# Editing a minibinder against a phosphopantetheine-binding protein

A lone phenylalanine supplied the only aromatic ring in the binding site on the target, a phosphopantetheine-binding protein from Burkholderia. The rest of this mostly helical surface mixed aliphatic, polar and charged side chains.

Target sequence: MNPPLEIPHVQRIDHVVASVVAAVLGRDDVGPDDDFFVLGGSSISAALVSTQLEARLGHEVPLRLLFDNPCLRIFSEKLAESMNVAAQ

Starting binder: MNPRELYEKWLKEALEKLEKDIEKYKPFLTKEDLEELEKDLKQIEKDIEEFVKITEKAKDPEEKAFLIKALRRLTFFLYWYLKEKARKAAQ

In silico complex, binder last:
Amino acid sequence: MNPPLEIPHVQRIDHVVASVVAAVLGRDDVGPDDDFFVLGGSSISAALVSTQLEARLGHEVPLRLLFDNPCLRIFSEKLAESMNVAAQ
Amino acid sequence: MNPRELYEKWLKEALEKLEKDIEKYKPFLTKEDLEELEKDLKQIEKDIEEFVKITEKAKDPEEKAFLIKALRRLTFFLYWYLKEKARKAAQ
């Protein structure tokens, strides 16, 4: 027995990332192909995003990961990979 | 400790660690490289100062705790950013 997608507790990483970025930047038009800094992100908002993501995911989200991977799709992929490796 | 005191403590720790860790790069840095690092440091400190003020004004305890966590992360990111910039310039 696998529980189906739990709402509101289970989301794909890319959906959670977009939601947090949208909330922190005060935008409603955030998608996976957007660049965090082109959207108006800064080091301050990156720190807010990484802190919020860590709280929601229960997994470390280094601030440098977003700086190194500002495309949200790539950031989400790298973050998901780090969560997979940590679980292993 | 209030957010200002925490920031000052963390900044001191970050800057002491930065000074120690970039000593090995300094012989390979030009005067322009060192000036750019100092300029970046001052700009980042100025930006973090504005965040400290926001954190001080937060009244909800959960929001304030969240902002303090972000503040610490940002302060030590300053260390990482400047160390990496020095390392790359020294290559």

None of these binders was made or assayed; all structures and outcomes were computed.

At the start, binder helix 3 presented F66, R73, L74, F77 and W80 to the target, while helix 2 contributed F51. Each mutant was built on the running best, initially the starting binder, and an edit was carried forward only if it improved the prediction.

## 1. D to N at position 33

D to N at position 33 was flagged as probably neutral for predicted affinity. Neither side chain kept contact with the target from this spot on helix 2, so the charge apparently mattered little.

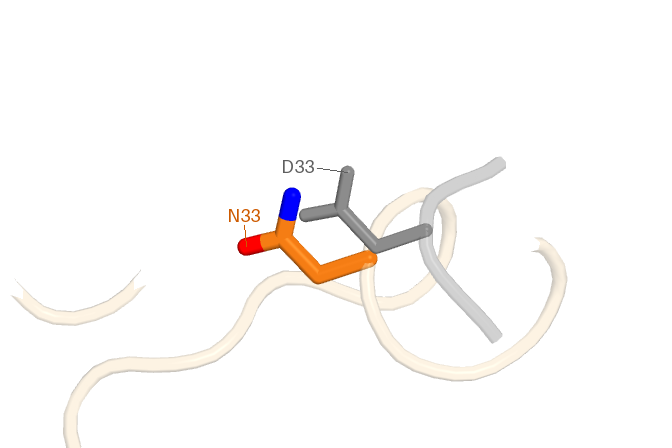
D to N at position 33, with the old side chain gray and the new orange; target residues, blue in close-ups, were too distant to draw. These views use one predicted model apiece and draw its polar contacts as dashes; the text follows the consensus of the predictions, so the two can differ.

## 2. F to L at position 66

Compared with the running best, F to L at position 66 gave weaker predicted binding. The ring had rested against target L48, T51 and Q52, and the mutant could not be placed reliably. Leucine may have been too small to cover that patch.

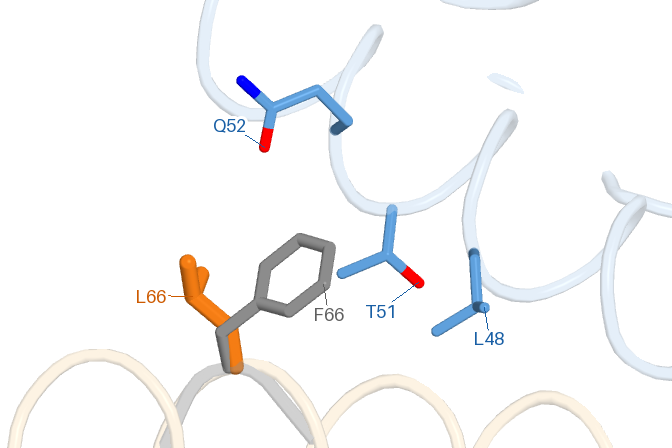
F to L at position 66, overlaid on the earlier pose, with target L48, T51 and Q52.

## 3. F to I at position 51

F to I at position 51 was a likely setback for modelled binding. Phenylalanine had lain against target I44 and L48, whereas the mutant's binding position was uncertain. Hydrophobic character alone seemed insufficient here.

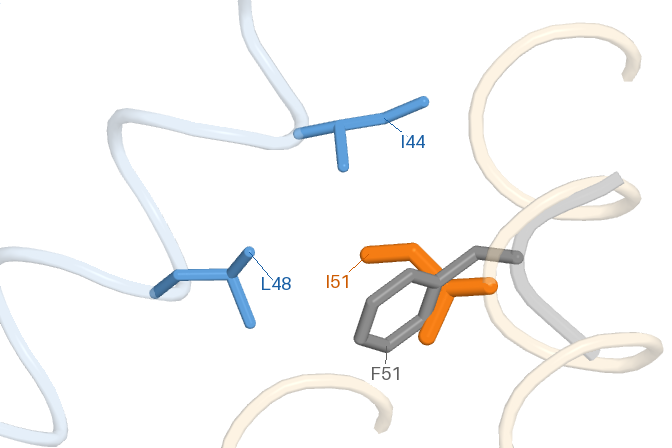
F to I at position 51, beside target I44 and L48.

## 4. F to W at position 77

Adding F to W at position 77 was expected to leave binding about the same. Tryptophan retained target L63 and F67 and reached S43, while binder W80 picked up target F67. The larger ring apparently fitted without benefit, so phenylalanine stayed.

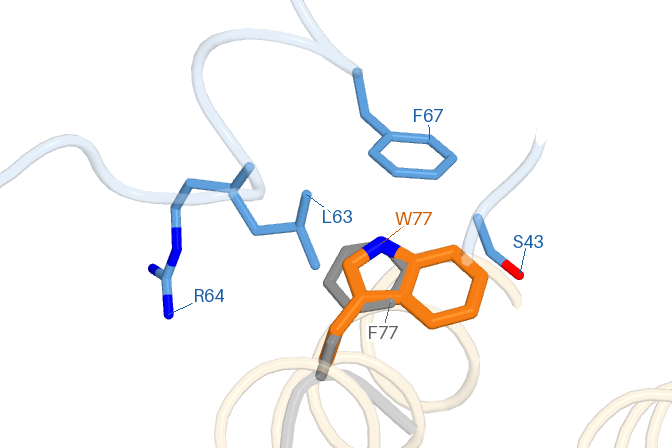
F to W at position 77, among target S43, L63, R64 and F67.

## 5. F to L at position 51

Against the running best, F to L at position 51 was predicted to make a far better binder, and it was kept. Leucine gave up target L48 and only grazed I44. However, binder D47 gained a hydrogen bond to target S43, and binder D47 and E50 both settled against target I44. Binder R73 and L74 lost their packing on target T51 and A47, respectively.

Removing the ring plausibly let helix 2 sit more favorably. Isoleucine, which branches nearer the backbone and suits helices less well, may not have allowed this.

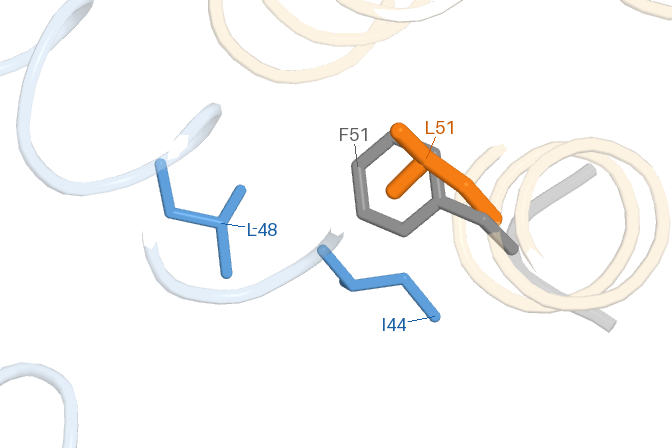
F to L at position 51, beside target I44 and L48.

## 6. L to F at position 74

Introducing L to F at position 74 sharply lowered predicted binding. The ring kept leucine's contacts with target S43 and I44 and added A47, but binder D47 came away from target I44. The extra bulk probably disturbed the neighboring fit.

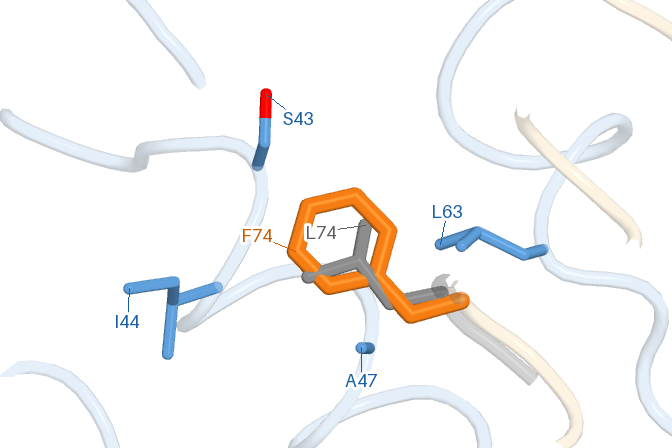
L to F at position 74, with target S43, I44, A47 and L63.

## 7. I to L at position 44

I to L at position 44 of the binder was flagged for a predicted affinity gain and carried forward. The helix 2 isoleucine had made no lasting target contact. Leucine brushed target S43, and binder L74 regained target A47. These small changes suggested better seating but did not fully explain the gain.

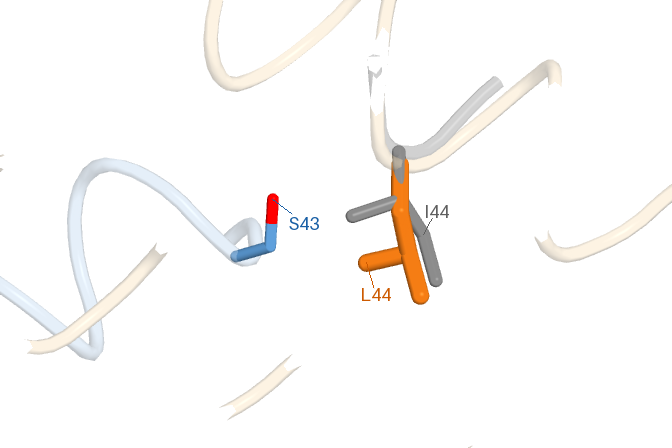
I to L at position 44 of the binder, near target S43.

## 8. A to V at position 70

Relative to the running best, A to V at position 70 gave far weaker computed binding. This helix 3 alanine had sat against target A47. Valine also reached target L48 and T51, while binder F66 lost target L48, suggesting that the branched side chain crowded a tight junction.

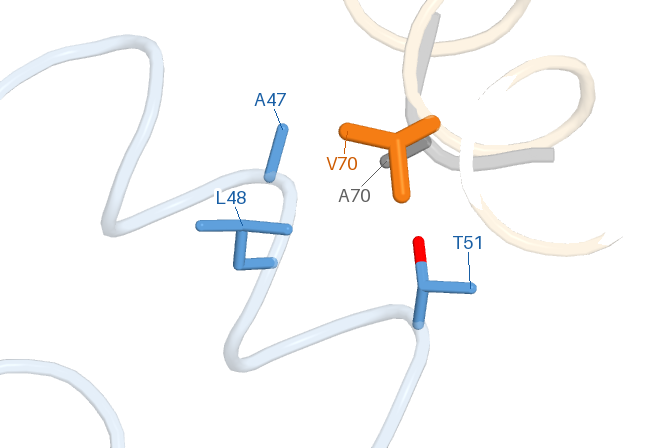
A to V at position 70, facing target A47, L48 and T51.

## 9. R to E at position 73

R to E at position 73 was predicted to be a setback. Arginine had formed a salt bridge with target E54, hydrogen-bonded to S50, T51 and the V61 backbone, and leaned on S50 and L63. Glutamate lost this network and put a presumably repulsive negative charge near E54.

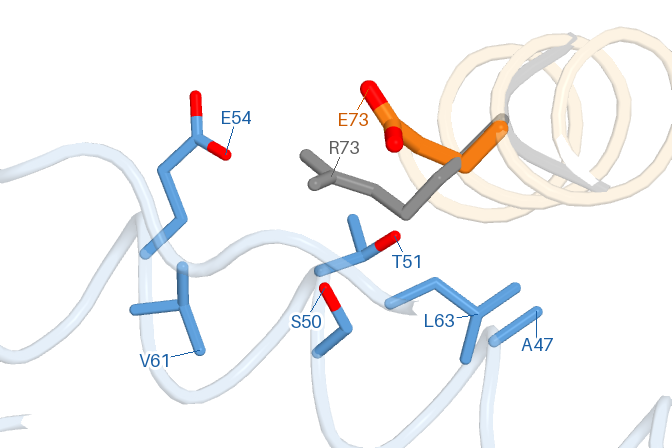
R to E at position 73, with target S50, T51, E54, V61 and L63.

## 10. L to F at position 51

Adding L to F at position 51 was expected to make binding much weaker. The restored ring touched target L48 as well as I44, but binder D47 lost its hydrogen bond to target S43, and binder E50 left target I44. This reversal supported the idea that leucine helped through its neighbors.

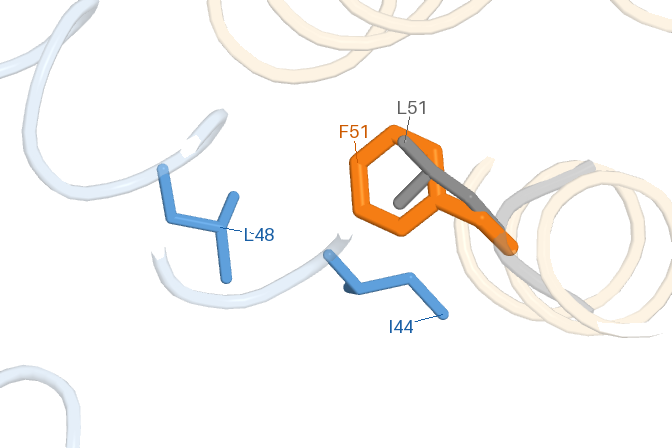
L to F at position 51, beside target I44 and L48.

## 11. L to Y at position 74

Against the running best, L to Y at position 74 was predicted to leave a far poorer binder. Leucine had nestled against target S43, I44 and A47; with tyrosine, no dependable arrangement emerged. As with phenylalanine, the ring was probably too large.

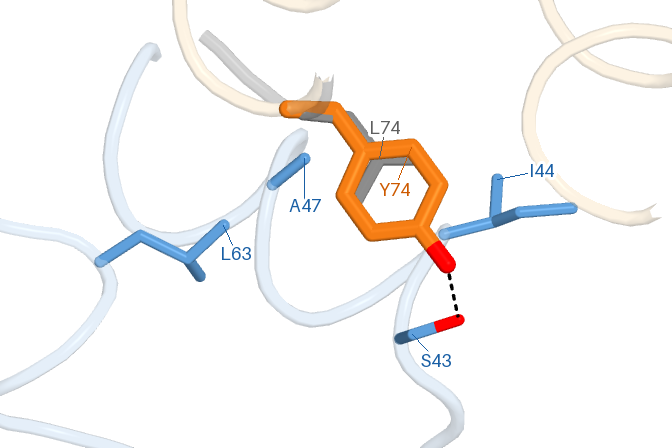
L to Y at position 74, with target S43, I44, A47 and L63.

## 12. K to L at position 69

Introducing K to L at position 69 lowered computed binding. Lysine had only skimmed target T51 from helix 3, whereas leucine made fuller contact with it. The contacts did not account for the loss.

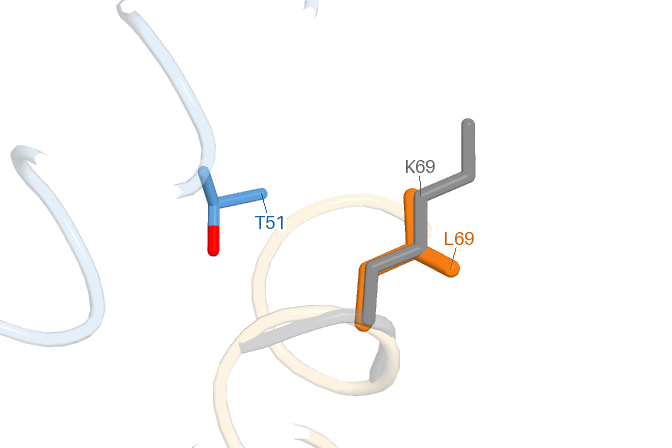
K to L at position 69, next to target T51.

## 13. R to D at position 73

R to D at position 73 was flagged for a large loss of predicted affinity. Like glutamate, aspartate replaced arginine's network with a negative charge beside target E54. Binder K69 now met target T51 and formed a salt bridge with E54, but evidently could not compensate.

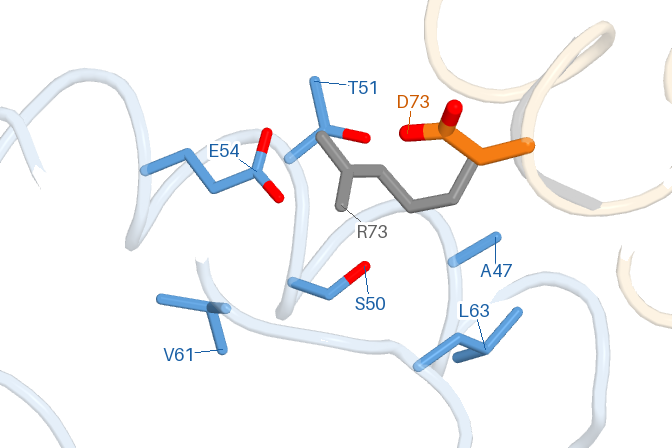
R to D at position 73, with target S50, T51, E54, V61 and L63.

## 14. A to L at position 70

Compared with the running best, A to L at position 70 gave much weaker modelled binding. Alanine had fitted against target A47, while the mutant had no trustworthy placement. Together with valine, this implied little room beyond a methyl group.

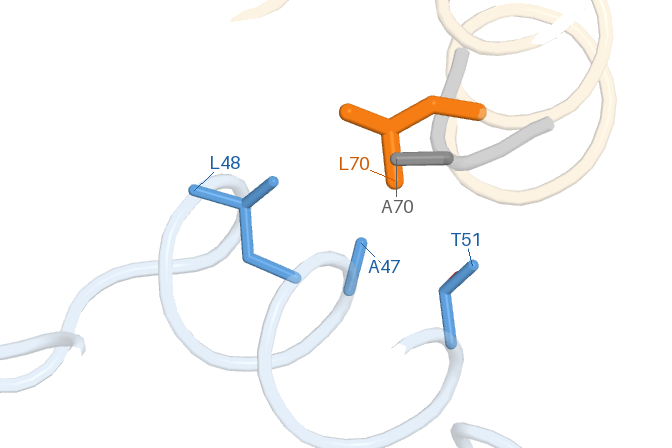
A to L at position 70, facing target A47, L48 and T51.

## 15. R to L at position 73

R to L at position 73 was a likely step backward in predicted binding. Leucine made only glancing contact with target A47, S50, T51, V61 and L63, and offered neither arginine's salt bridge nor its hydrogen bonds. Merely avoiding a negative charge thus seemed insufficient.

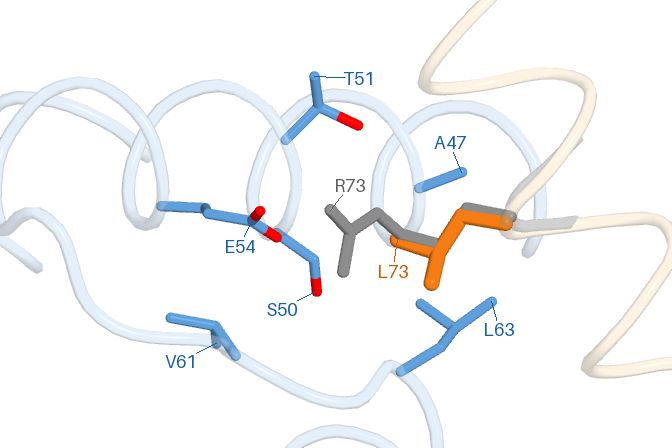
R to L at position 73, with target A47, S50, T51, E54, V61 and L63.

## 16. W to E at position 80

Adding W to E at position 80 was expected to make little difference to binding. Tryptophan had lain against target R64; glutamate scarcely reached it and formed no salt bridge despite the opposite charge. Binder R73 also lost its hydrogen bond to target S50. The ring seemed dispensable, but the running best stood.

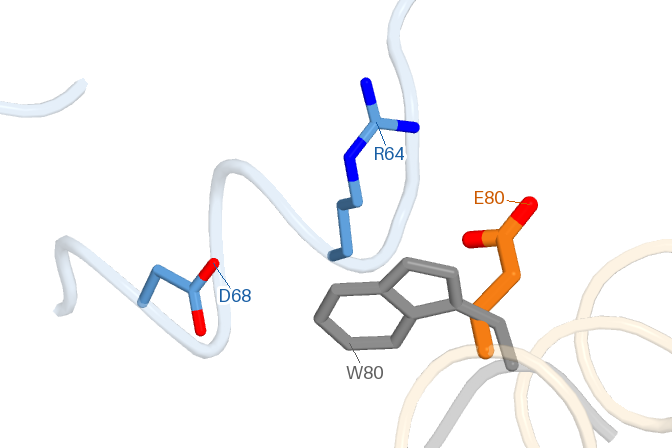
W to E at position 80, near target R64 and D68.

## 17. R to H at position 73

Against the running best, R to H at position 73 was predicted to give a poorer binder. Histidine touched and hydrogen-bonded to target E54 but lost arginine's other partners, and binder L74 slipped off target A47. Being shorter and mostly uncharged, histidine probably could not replace the salt bridge or reach the target's loop.

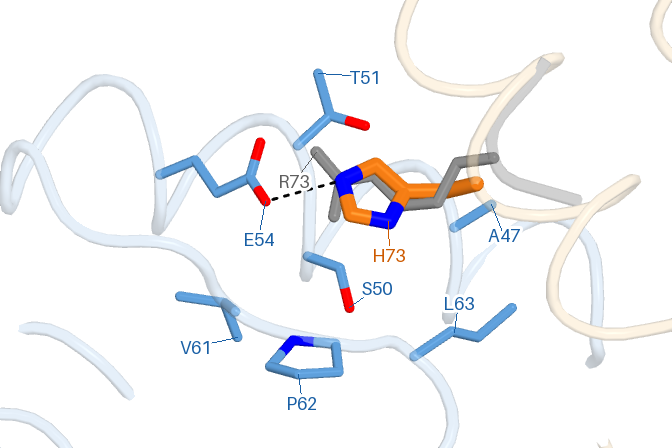
R to H at position 73, with target S50, T51, E54, V61 and L63.

## 18. R to K at position 73

Introducing R to K at position 73 raised predicted binding, and this mutant became the running best. Lysine preserved the salt bridge to target E54 and the hydrogen bonds to S50 and the V61 backbone, while releasing T51 and L63. Its compact charged tip may have fitted better, although the contacts alone did not explain the gain.

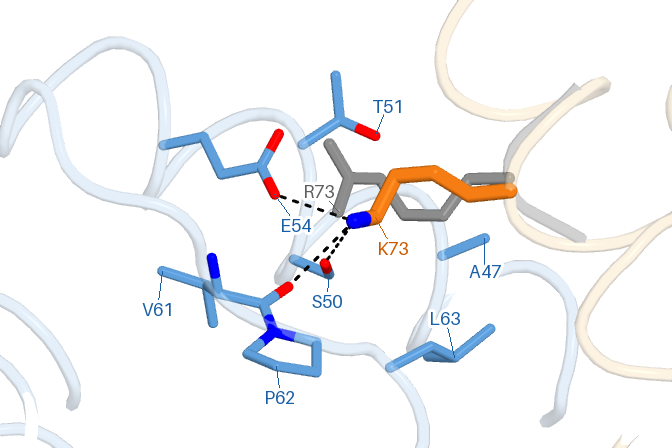
R to K at position 73, with target S50, T51, E54, V61 and L63.

## 19. F to H at position 66

F to H at position 66 was flagged for a predicted affinity loss. Phenylalanine had spanned target L48, T51 and Q52, but histidine only grazed T51, against which binder K69 now rested. As with leucine, a smaller hydrophobic surface was a plausible cause.

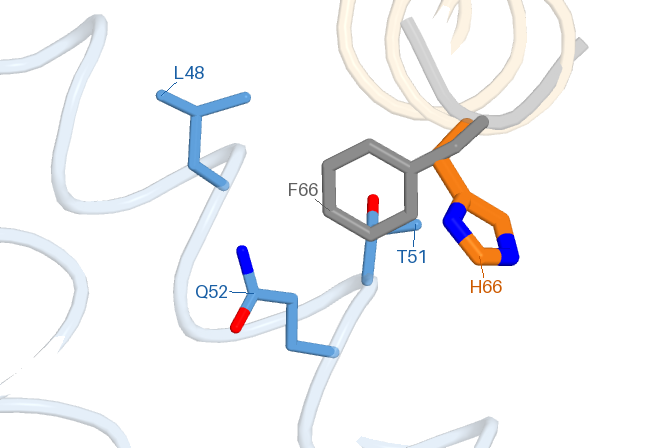
F to H at position 66, with target L48, T51 and Q52.

## What this target wanted from a binder

The best design overall was mutant 18, predicted to bind far better than the start. It carried I to L at position 44, F to L at position 51 and R to K at position 73, and its interface was modelled with confidence.

Final binder: MNPRELYEKWLKEALEKLEKDIEKYKPFLTKEDLEELEKDLKQLEKDIEELVKITEKAKDPEEKAFLIKALRKLTFFLYWYLKEKARKAAQ

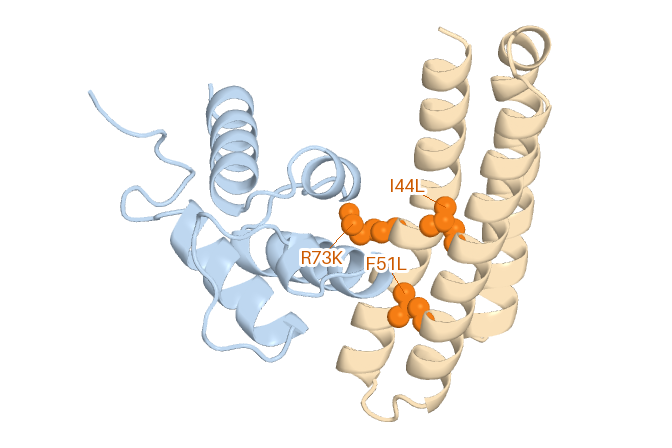
The final complex, with the target pale blue, the binder pale orange and side chains that differ from the start as orange spheres.

On binder helix 3, the predictions favored a long, positive side chain at position 73, lysine ahead of arginine, to engage target E54, S50 and the V61 backbone. They also favored hydrophobic side chains of matched size: phenylalanine at 66 across target L48, T51 and Q52, alanine at 70 against A47, and leucine at 74 against S43 and I44. Binder F77 covered target L63, R64 and F67, and binder W80 met target R64; these positions tolerated tryptophan and glutamate, respectively.

On helix 2, the predictions favored leucines at 44 and 51, apparently in supporting roles, while binder D47 hydrogen-bonded to target S43 and binder E50 rested on target I44. They disfavored acids, leucine or histidine at 73, added bulk at 70, aromatic rings at 74, smaller side chains at 66, leucine at 69, and phenylalanine or isoleucine at 51.